Designing a nanobody against mitochondrial elongation factor Ts

The target is mitochondrial elongation factor Ts (tsfm) from Dictyostelium discoideum.

Target sequence: PTELVVQLRKKTQSPVQECKKALQASNNDMDGAIKWLLEKGKATAEKLKSRVSAEGIISVLVDSGSGKAVILEMNSETDFVSRGDIFRNLARDISKATLSNPISGGKLAENGILELDPTQVENIYPIKINITNEDGVAEEMTIKDSIVRIVSKLRENIVIRRASFIQPLNNNNNNSKSYISSYAHDSTSEKKDVGRLGSIVQFEYQGDCNNMNSLKEFANQLAIHIVSNSPSVVTVNDIPSSVLEECKNNNKNPESLYDDMVLYEQSYMYSPDHSVKQYLEILSEKLGIKNLSVKTFRRYAIGETAERV

Starting nanobody, numbered sequentially along the chain: QLQLVESGGGLVQAGGSMRLSCAASGTFSEYAMGWHRQAPGKQRELVARIMSGSTDYDDSVKGRFTISRDNTKNTVYLQMNSLKVEDTAVYYCAADEYFGYDSLEEYDYWGQGTQVTVSS

A model of the two together, with the target as the first chain:
């Protein structure tokens, strides 16, 4: 009957026609209809799983109170879907859930960023995701189940491609302070939290900052600089030996890599007469703090991993 | 049950412009809405679609047609510029709730159509 269809649609966010089919197949048993829809959604998601998903967005999220941040790439098959609010809101919810729960997996990189395994995030960490339904009430479900639901709705394969996590500072160093900034480039988003390019940046310093607004402004500007200038390492010493060896094998001076790869050696976008390293020293002195430095950063761009992986 | 009613069709000279409207009987903010067309002797084809935050167009109309919607009026529009004789068709408004599992071909709701005729 019509009332049962309305109830089922509200509970499952399934199309009216599929809700009718589910109730018919389940002899109007509500619990049976819900199970029918879930199993069909899983079958659809499995059927679509092999499709190439090269479009997508980057989601960034910082929790300043806990000193955590995440950057996440989520892919769809078309840019129609990746530009849509349903897809972008799912990415935001996944990022929020990732920050709200303890991380017990992933690979620690030398720069201190935790590289998360997307399949382990989906399967090992039953993290609840709040997705707003028709009535504006968020529903709690796992990341895996939320992706299955949205794949069923959008009829495109959706994957978490990669995610990186900045960990809270170790409290054994009580002289150091941290600040984290982020940026996502998307001309249509006021929040600057989703886009086709993104970065997260962790700063470290000592002492009491005499103007936190200036530090925050600089931190935000450096996140934009990283998106725009595409560095891969913080300092010259961080350049992988394999990259240096390849450069030598091609009869190139390793210093030719600095402007392309090394954040500290790049001309600072907002003060081009200074390198990023020089500007950090100037700002540190101006703010009355010591050793303002970039501890780590991560930059994502849609499509960069599909070519190299 | 969502009902869709198209309006704004008619006769126009090549190079001209026309705006189609599709009024819905209820809230459609969670739907993908689209315009399809069927020329004489041809199969119905997608022209443009819109959902919250995103639009998409058939290659033959990119740059000439614009889909938009007004959720407060429950209305979807198709602005058609630089019209060609090839654009002559019956234009249908359609809605798709995204929750169908089997096919993008199965739209939940269709309008009755409005004729657009482009003369040379």
């Amino acid at each position: 009957p019509t009332e049962l269809v309305v109830q089922l649609r509200k509970k499952t966010q399934s199309p009216v026609q599929e809700c009718k089919k589910a109730l018919q197949a389940s002899n109007n048993d509500m619990d049976g209809a819900i199970k029918w829809l879930l199993e069909k959604g899983k079958a659809t998601a499995e059927k679509l799983k092999s499709r190439v998903s090269a479009e997508g967005i980057i989601s960034v999220l910082v929790d300043s109170g806990s000193g955590k941040a995440v950057i996440l790439e989520m892919n769809s098959e078309t840019d129609f879907v990746s530009r849509g609010d349903i897809f972008r809101n799912l990415a935001r919810d996944i990022s929020k859930a990732t920050l709200s729960n303890p991380i017990s997996g992933g690979k620690l990189a030398e720069n201190g960023i935790l590289e998360l395994d997307p399949t382990q995030v989906e399967n090992i960490y039953p993290i609840k995701i709040n997705i707003t339904n028709e009535d504006g009430v968020a529903e709690e479900m796992t990341i895996k189940d939320s992706i299955v639901r949205i794949v069923s709705k959008l009829r495109e394969n959706i994957v978490i491609r990669r995610a990186s996590f900045i960990q809270p500072l170790n409290n054994n160093n009580n002289n150091s302070k941290s600040y984290i900034s982020s940026y996502a480039h998307d001309s249509t988003s006021e929040k600057k939290d989703v886009g086709r390019l993104g970065s997260i940046v962790q700063f470290e310093y000592q002492g009491d900052c005499n103007n936190m607004n200036s530090l925050k402004e600089f931190a935000n500007q450096l996140a934009i600089h990283i998106v725009s200038n595409s560095p891969s390492v913080v300092t010259v010493n961080d350049i992988p030996s394999s990259v240096l060896e390849e450069c030598k094998n091609n009869n190139k001076n390793p210093e030719s890599l600095y402007d392309d790869m090394v954040l500290y050696e790049q001309s600072y976008m907002y003060s081009p007469d200074h390198s990023v390293k020089q500007y950090l020293e100037i700002l540190s002195e101006k703010l009355g703090i010591k050793n303002l430095s970039v501890k780590t950063f991560r930059r994502y761009a849609i499509g960069e991993t599909a070519e190299r992986v | 049950q969502l009902q869709l009613v198209e309006s704004g069709g008619g006769l126009v000279q090549a190079g001209g412009s026309m705006r189609l409207s599709c009024a819905a009987s209820g809230t459609f903010s969670e739907y993908a809405m689209g315009w399809h067309r069927q020329a004489p002797g041809k199969q119905r084809e997608l022209v443009a679609r819109i959902m919250s935050g995103s639009t998409d167009y058939d290659d033959s109309v990119k740059g000439r047609f614009t889909i938009s919607r007004d959720n407060t009026k429950n209305t979807v529009y198709l602005q058609m510029n630089s019209l060609k004789v090839e654009d002559t068709a019956v234009y249908y408004c359609a809605a798709d709730e995204y929750f169908g599992y089997d096919s993008l071909e199965e739209y939940d709701y269709w309008g009755q159509g409005t004729q657009v005729t482009v003369s040379s």

Every structure and binding outcome here is a computed prediction, with no experimental measurement behind it.

Were the binder to carry Gly53His + Tyr98Trp, how would it fare relative to the starting design?

Result: It is predicted to bind far worse. Originally, binder Gly53 in CDR2 only grazes target Arg83, Gly84 and Asp85, and binder Tyr98 in CDR3 makes similarly faint contacts. The mutant cannot be placed reliably on the target. Added bulk may be responsible, but the two mutations cannot be judged separately.

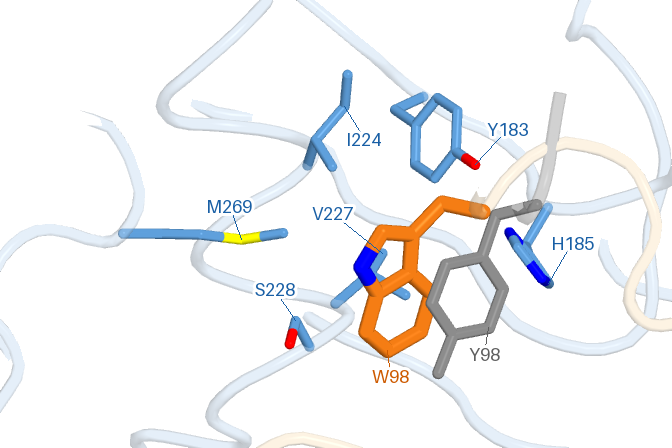
Tyr98Trp, with the old binder laid onto the new pose, shows the old side chain in gray, the new in orange and target residues including Tyr183, His185 and Ile224 in blue. Here and below, any dashes link polar atoms that lie close in one sampled model; the description keeps to bonds found in a majority of the models.

Is Met51Phe + Asp96Gly expected to weaken the interaction?

Result: Yes, the predicted interaction weakens, so the starting design stays. Binder Met51 rests against target Phe80 and Val81, while binder Asp96 has no lasting partner on the target. A rigid ring may fit less easily here than flexible methionine, though the mutant's placement is too uncertain to show this.

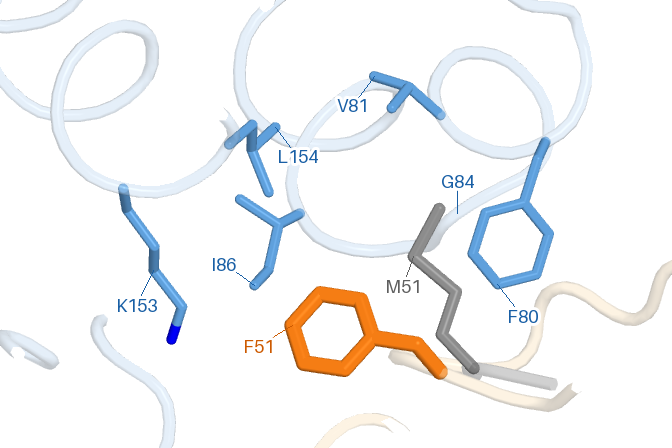
Met51Phe is shown with target Phe80, Val81, Ile86 and Leu154.

Should we expect the Ala32Val + Asp96Gly mutant to keep, gain or lose binding?

Result: It is predicted to gain binding, and becomes the best design so far. Unlike alanine, binder Val32 in CDR1 reaches target Phe80, a suitable partner for a nonpolar branch. Binder position 96 still makes no steady contact, while binder Asp108 now meets target Gln17. Either mutation could contribute.

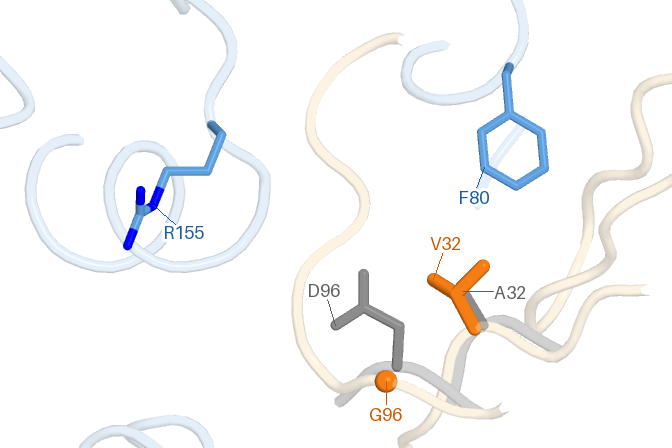
Ala32Val + Asp96Gly is shown with target Phe80 and Arg155.

What is your best estimate: does Ile50Val + Glu97Ile + Tyr98Leu + Tyr109His strengthen, weaken or preserve binding?

Result: It greatly weakens predicted binding and is set aside. In the best design so far, binder Glu97 hydrogen-bonds to the backbone of target Val16, binder Tyr98 to target Glu18, and binder Tyr109 to target Gln17. Isoleucine and leucine side chains cannot make such bonds, which may help explain why no convincing bound arrangement emerges.

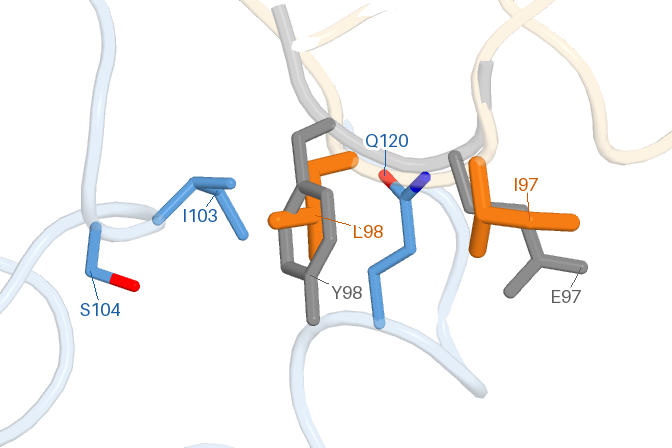
Glu97Ile + Tyr98Leu is shown with target Ile103, Ser104 and Gln120, the old binder laid onto the new pose.

How would a binder carrying Glu30Arg + Arg49Ile + Asp56Tyr + Glu97Ile compare with the best design so far?

Result: It is predicted to fare far worse and is dropped. Binder Glu30 sits near the like charge of target Glu134, so arginine might seem attractive. But the mutant also replaces binder Arg49 and Asp56, both against target Phe80, and again removes binder Glu97's hydrogen bond. Without a dependable pose, the cause stays unresolved.

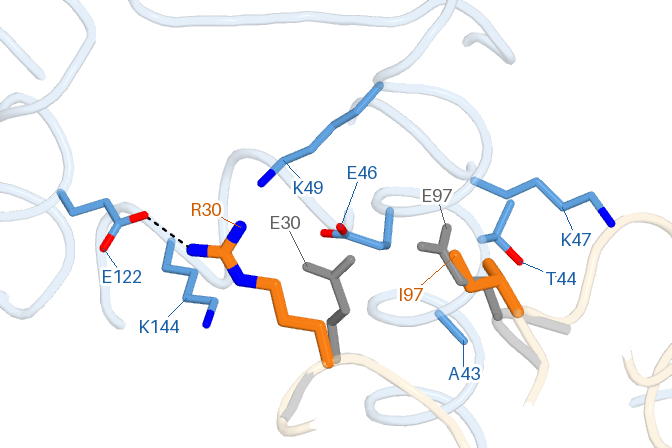
Glu30Arg + Glu97Ile is shown with target Glu46, Lys47 and Lys49, the old binder laid onto the new pose.

Does Glu30Asp + Val32Ala + Leu104Gly + Glu105Tyr weaken the modelled interaction?

Result: No, it is predicted to tighten, and all four mutations carry forward. Binder Asp30 forms a salt bridge with target Arg9, though it remains near target Glu134. The contacts of binder position 32 with target Phe80 and binder Asp108 with target Gln17 disappear, so neither seems essential. Binder positions 104 and 105 have no steady target contact before or after, so any contribution from them is presumably indirect.

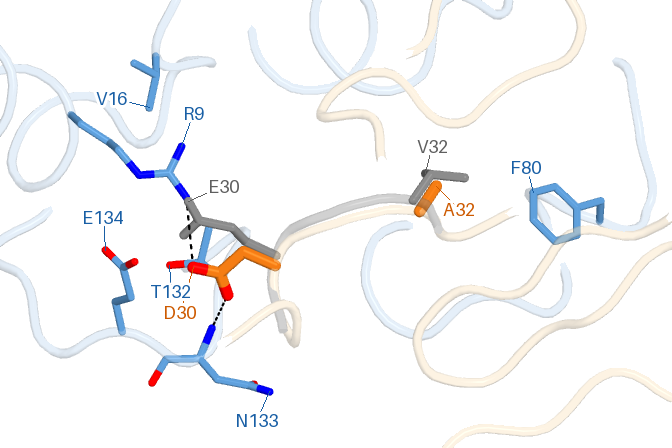
Glu30Asp + Val32Ala is shown with target Arg9, Phe80 and Glu134.

Is the Asp30Glu + Ser54Thr mutant expected to keep, gain or lose binding?

Result: A large loss is predicted, and the best design so far stands. Binder Asp30 pairs with target Arg9, while binder Ser54 nestles against target Phe80 and Arg83 and hydrogen-bonds to the Phe80 backbone. Threonine's extra methyl might crowd that spot, or glutamate might disturb the salt bridge. The mutant's pose is too uncertain to say.

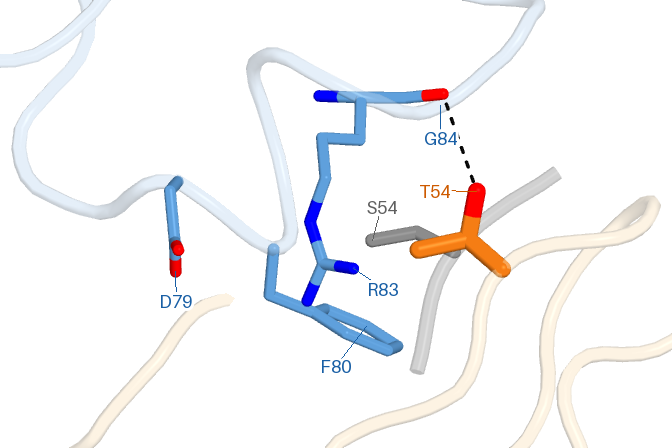
Ser54Thr is shown with target Asp79, Phe80, Arg83 and Gly84.

Would you estimate that Asp30Glu + Met51Tyr strengthens, weakens or preserves binding?

Result: Computed binding weakens sharply, so this mutant is not kept. Binder Glu30 touches target Arg9 without the salt bridge. Binder Tyr51 keeps target Phe80, loses Val81 and reaches Ile86, Leu154 and Lys153, hydrogen-bonding to the last. Meanwhile binder Phe99 loses target Ile86, and binder Ser52 rearranges its bonds around target Asp85. The new ring may gain contacts at its neighbours' expense.

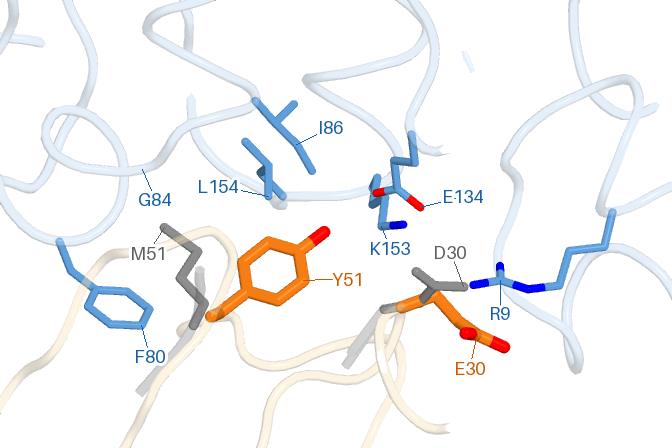
Asp30Glu + Met51Tyr is shown with target Arg9, Phe80, Ile86 and Lys153.

Were the binder to carry Asp30Glu + Met51Tyr + Phe99Val, how would it fare?

Result: It is predicted to bind slightly better, and becomes the best design so far. The pose shifts: binder Glu30 forms a salt bridge with target Lys153, and binder Tyr51 lies against target Phe80 and Ile86. Where binder Phe99 engages target Ile86, Lys153 and Leu154, its valine replacement merely brushes target Arg155. Only Phe99Val separates this mutant from the previous one, so it accounts for the recovery, perhaps because rings at binder positions 51 and 99 compete for one patch.

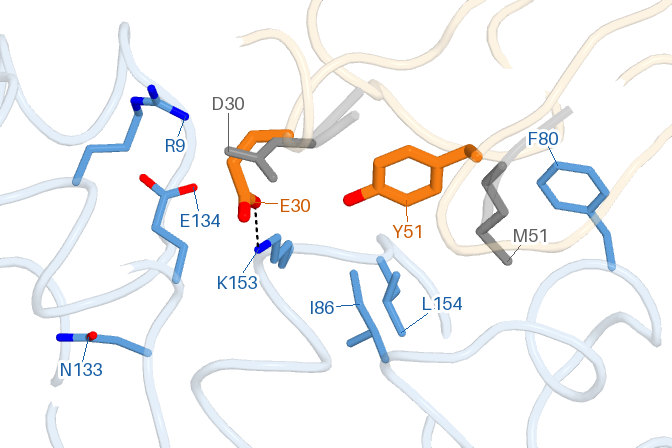
Asp30Glu + Met51Tyr is shown with target Phe80, Ile86, Glu134 and Lys153.

Is Tyr51Phe + Val99Phe + Tyr105Trp expected to weaken the interaction?

Result: Yes, predicted binding falls, and the mutant is set aside. Binder Trp105 reaches target Phe80, but binder Phe51 leaves target Phe80 and Ile86 for Lys153 and Leu154. Binder Phe99 only skims target Arg155, and binder Ser52 loses its hydrogen bonds to the backbone of target Asp85 and Ile86. This again suggests that rings at both 51 and 99 disturb the binder's CDR2.

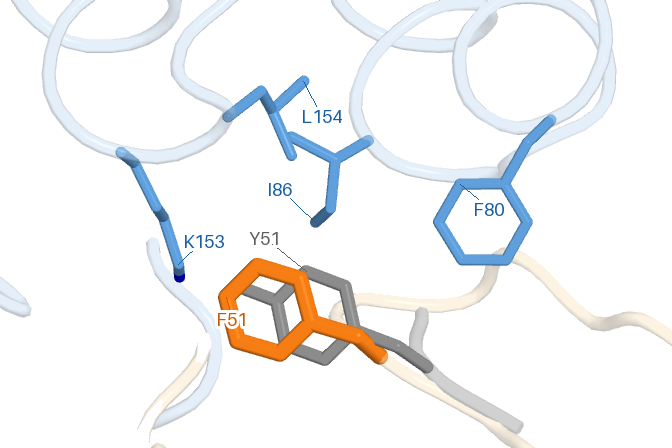
Tyr51Phe is shown with target Phe80, Ile86, Lys153 and Leu154.

Should the Tyr51Phe + Val99Glu mutant keep, gain or lose binding?

Result: It is predicted to keep about the same binding, and is not adopted. Binder Phe51 adds target Leu154 to Phe80 and Ile86. Binder Glu99, Glu30 and Asp56 gain salt bridges with target Arg155, Arg9 and Arg83 respectively, while binder Glu97 stops packing against target Val16. The new charge pairs may barely repay the cost of shedding water.

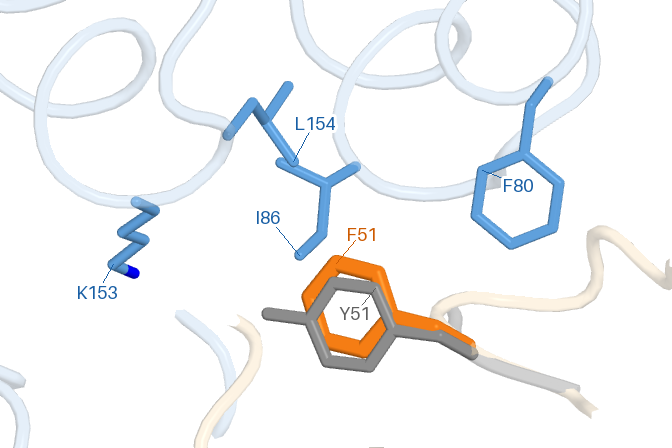
Tyr51Phe is drawn alongside target Phe80, Ile86, Lys153 and Leu154.

By your estimate, does Tyr51Phe + Tyr98Trp + Val99Met strengthen, weaken or preserve binding?

Result: It preserves predicted binding, leaving the best design so far in place. Binder Trp98 covers target Phe80 and Leu154 as tyrosine does, adding a hydrogen bond to the Leu154 backbone. Binder Phe51 trades target Ile86 for Leu154, binder Met99 hardly reaches target Arg155, and binder Glu97 loses its packing with target Val16. Gains and losses may cancel.

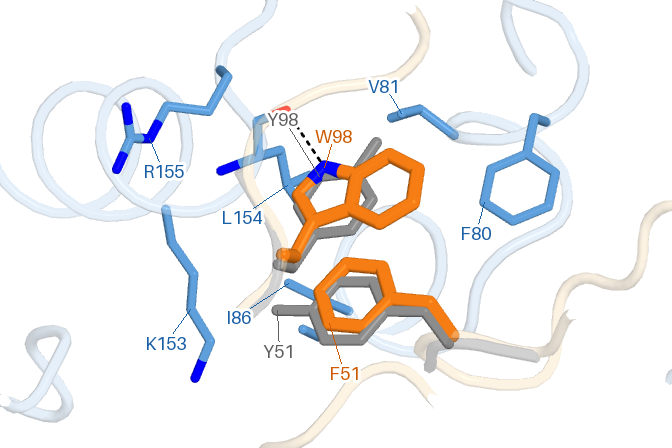
Tyr51Phe + Tyr98Trp is shown with target Phe80, Ile86, Leu154 and Arg155.

How would Tyr51Phe + Thr55Glu + Val99Met + Tyr105Trp fare against the best design so far?

Result: It is predicted to bind better, and all four mutations carry forward. Binder Phe51 holds target Phe80 and Ile86 and adds Leu154, while binder Met99 now lies against target Arg155. Binder Trp105 reaches target Phe80, which the smaller tyrosine does not, and binder position 55 keeps its backbone hydrogen bond to target Arg83. Fuller coverage of the nonpolar patch is a plausible reason, though no single mutation can claim the gain.

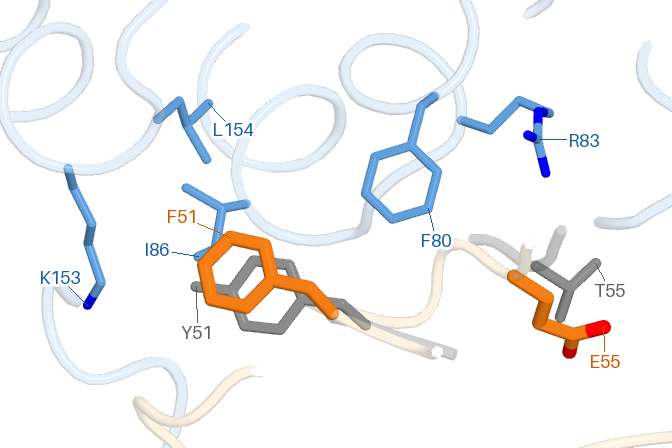
Tyr51Phe + Thr55Glu is shown with target Phe80, Arg83, Ile86 and Leu154.

Does Glu55Thr alone weaken the modelled interaction?

Result: No, predicted binding is essentially unaffected, and binder Glu55 stays. Either residue bonds to target Arg83 through its own backbone, which probably explains the tolerance. Binder Glu97 also gains a hydrogen bond to the backbone of target Val16, without evident benefit. The preceding gain therefore seems to lie among binder positions 51, 99 and 105.

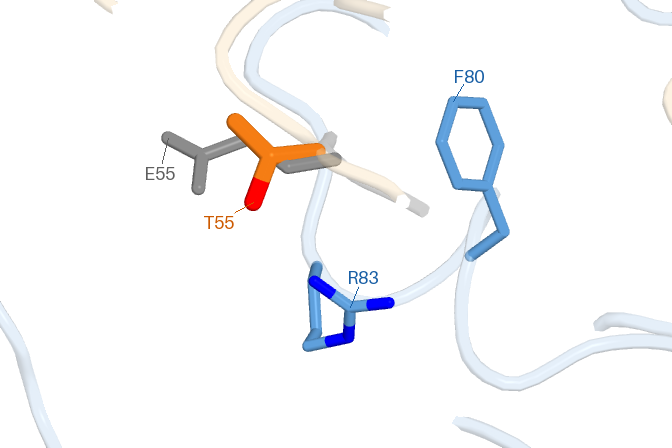
Glu55Thr is shown with target Phe80 and Arg83.

Would you expect the Tyr101Phe mutant to keep, gain or lose binding?

Result: It is expected to keep it, and binder Tyr101 is retained. Without its hydroxyl, the ring loses target Thr78 but stays on Phe80. Elsewhere, binder Glu30 picks up target Arg9 and Thr132, and binder Glu97 meets target Gln17. The hydroxyl appears dispensable.

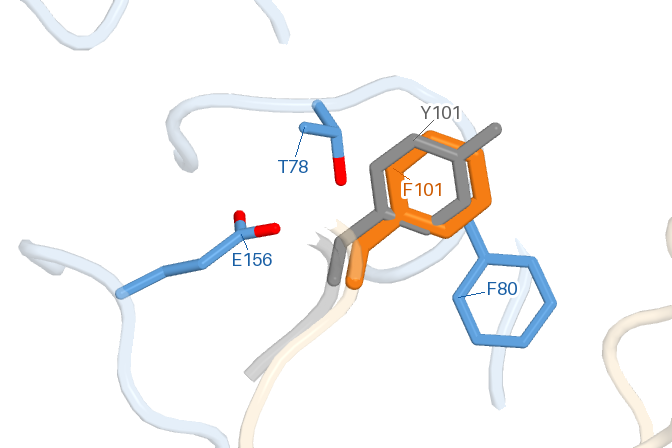
Tyr101Phe is shown with target Thr78, Phe80 and Glu156.

The best design overall differs from the start by Met51Phe + Thr55Glu + Asp96Gly + Phe99Met + Leu104Gly + Glu105Trp. It is predicted to bind far better than the starting nanobody, with a confidently modelled interface.

Final sequence: QLQLVESGGGLVQAGGSMRLSCAASGTFSEYAMGWHRQAPGKQRELVARIFSGSEDYDDSVKGRFTISRDNTKNTVYLQMNSLKVEDTAVYYCAAGEYMGYDSGWEYDYWGQGTQVTVSS

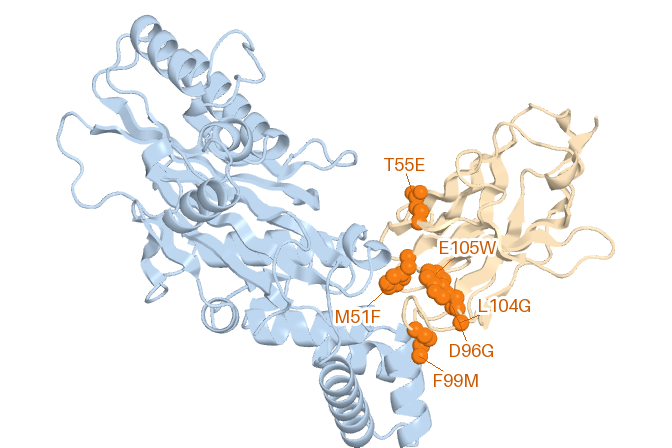
The whole final complex shows the target in pale blue and the binder in pale orange, with side chains that differ from the start as orange spheres.

What, then, does this target want from a binder? The predictions favor aromatic side chains around target Phe80, supplied by binder Phe51, Tyr98, Tyr101 and Trp105, with Phe51 extending to target Ile86 and Leu154. Alongside them, the small polar binder residues Ser52 and Ser54 hydrogen-bond to the target backbone at Asp85, Ile86 and Phe80. Target Arg155 takes a salt bridge from binder Glu97 and packing from flexible binder Met99, while binder Thr27 and Ser29 meet target Glu134. Binder position 55 accepts threonine or glutamate, and 101 accepts tyrosine or phenylalanine.

The predictions disfavor aromatic rings at binder positions 51 and 99 together. More tentatively, since these mutations come only in groups, they argue against enlarging binder Gly53 or Ser54, or making binder Glu97 nonpolar. They favor a nonpolar patch covered without crowding and with CDR2's hydrogen bonds intact, and give little sign that extra salt bridges alone are enough.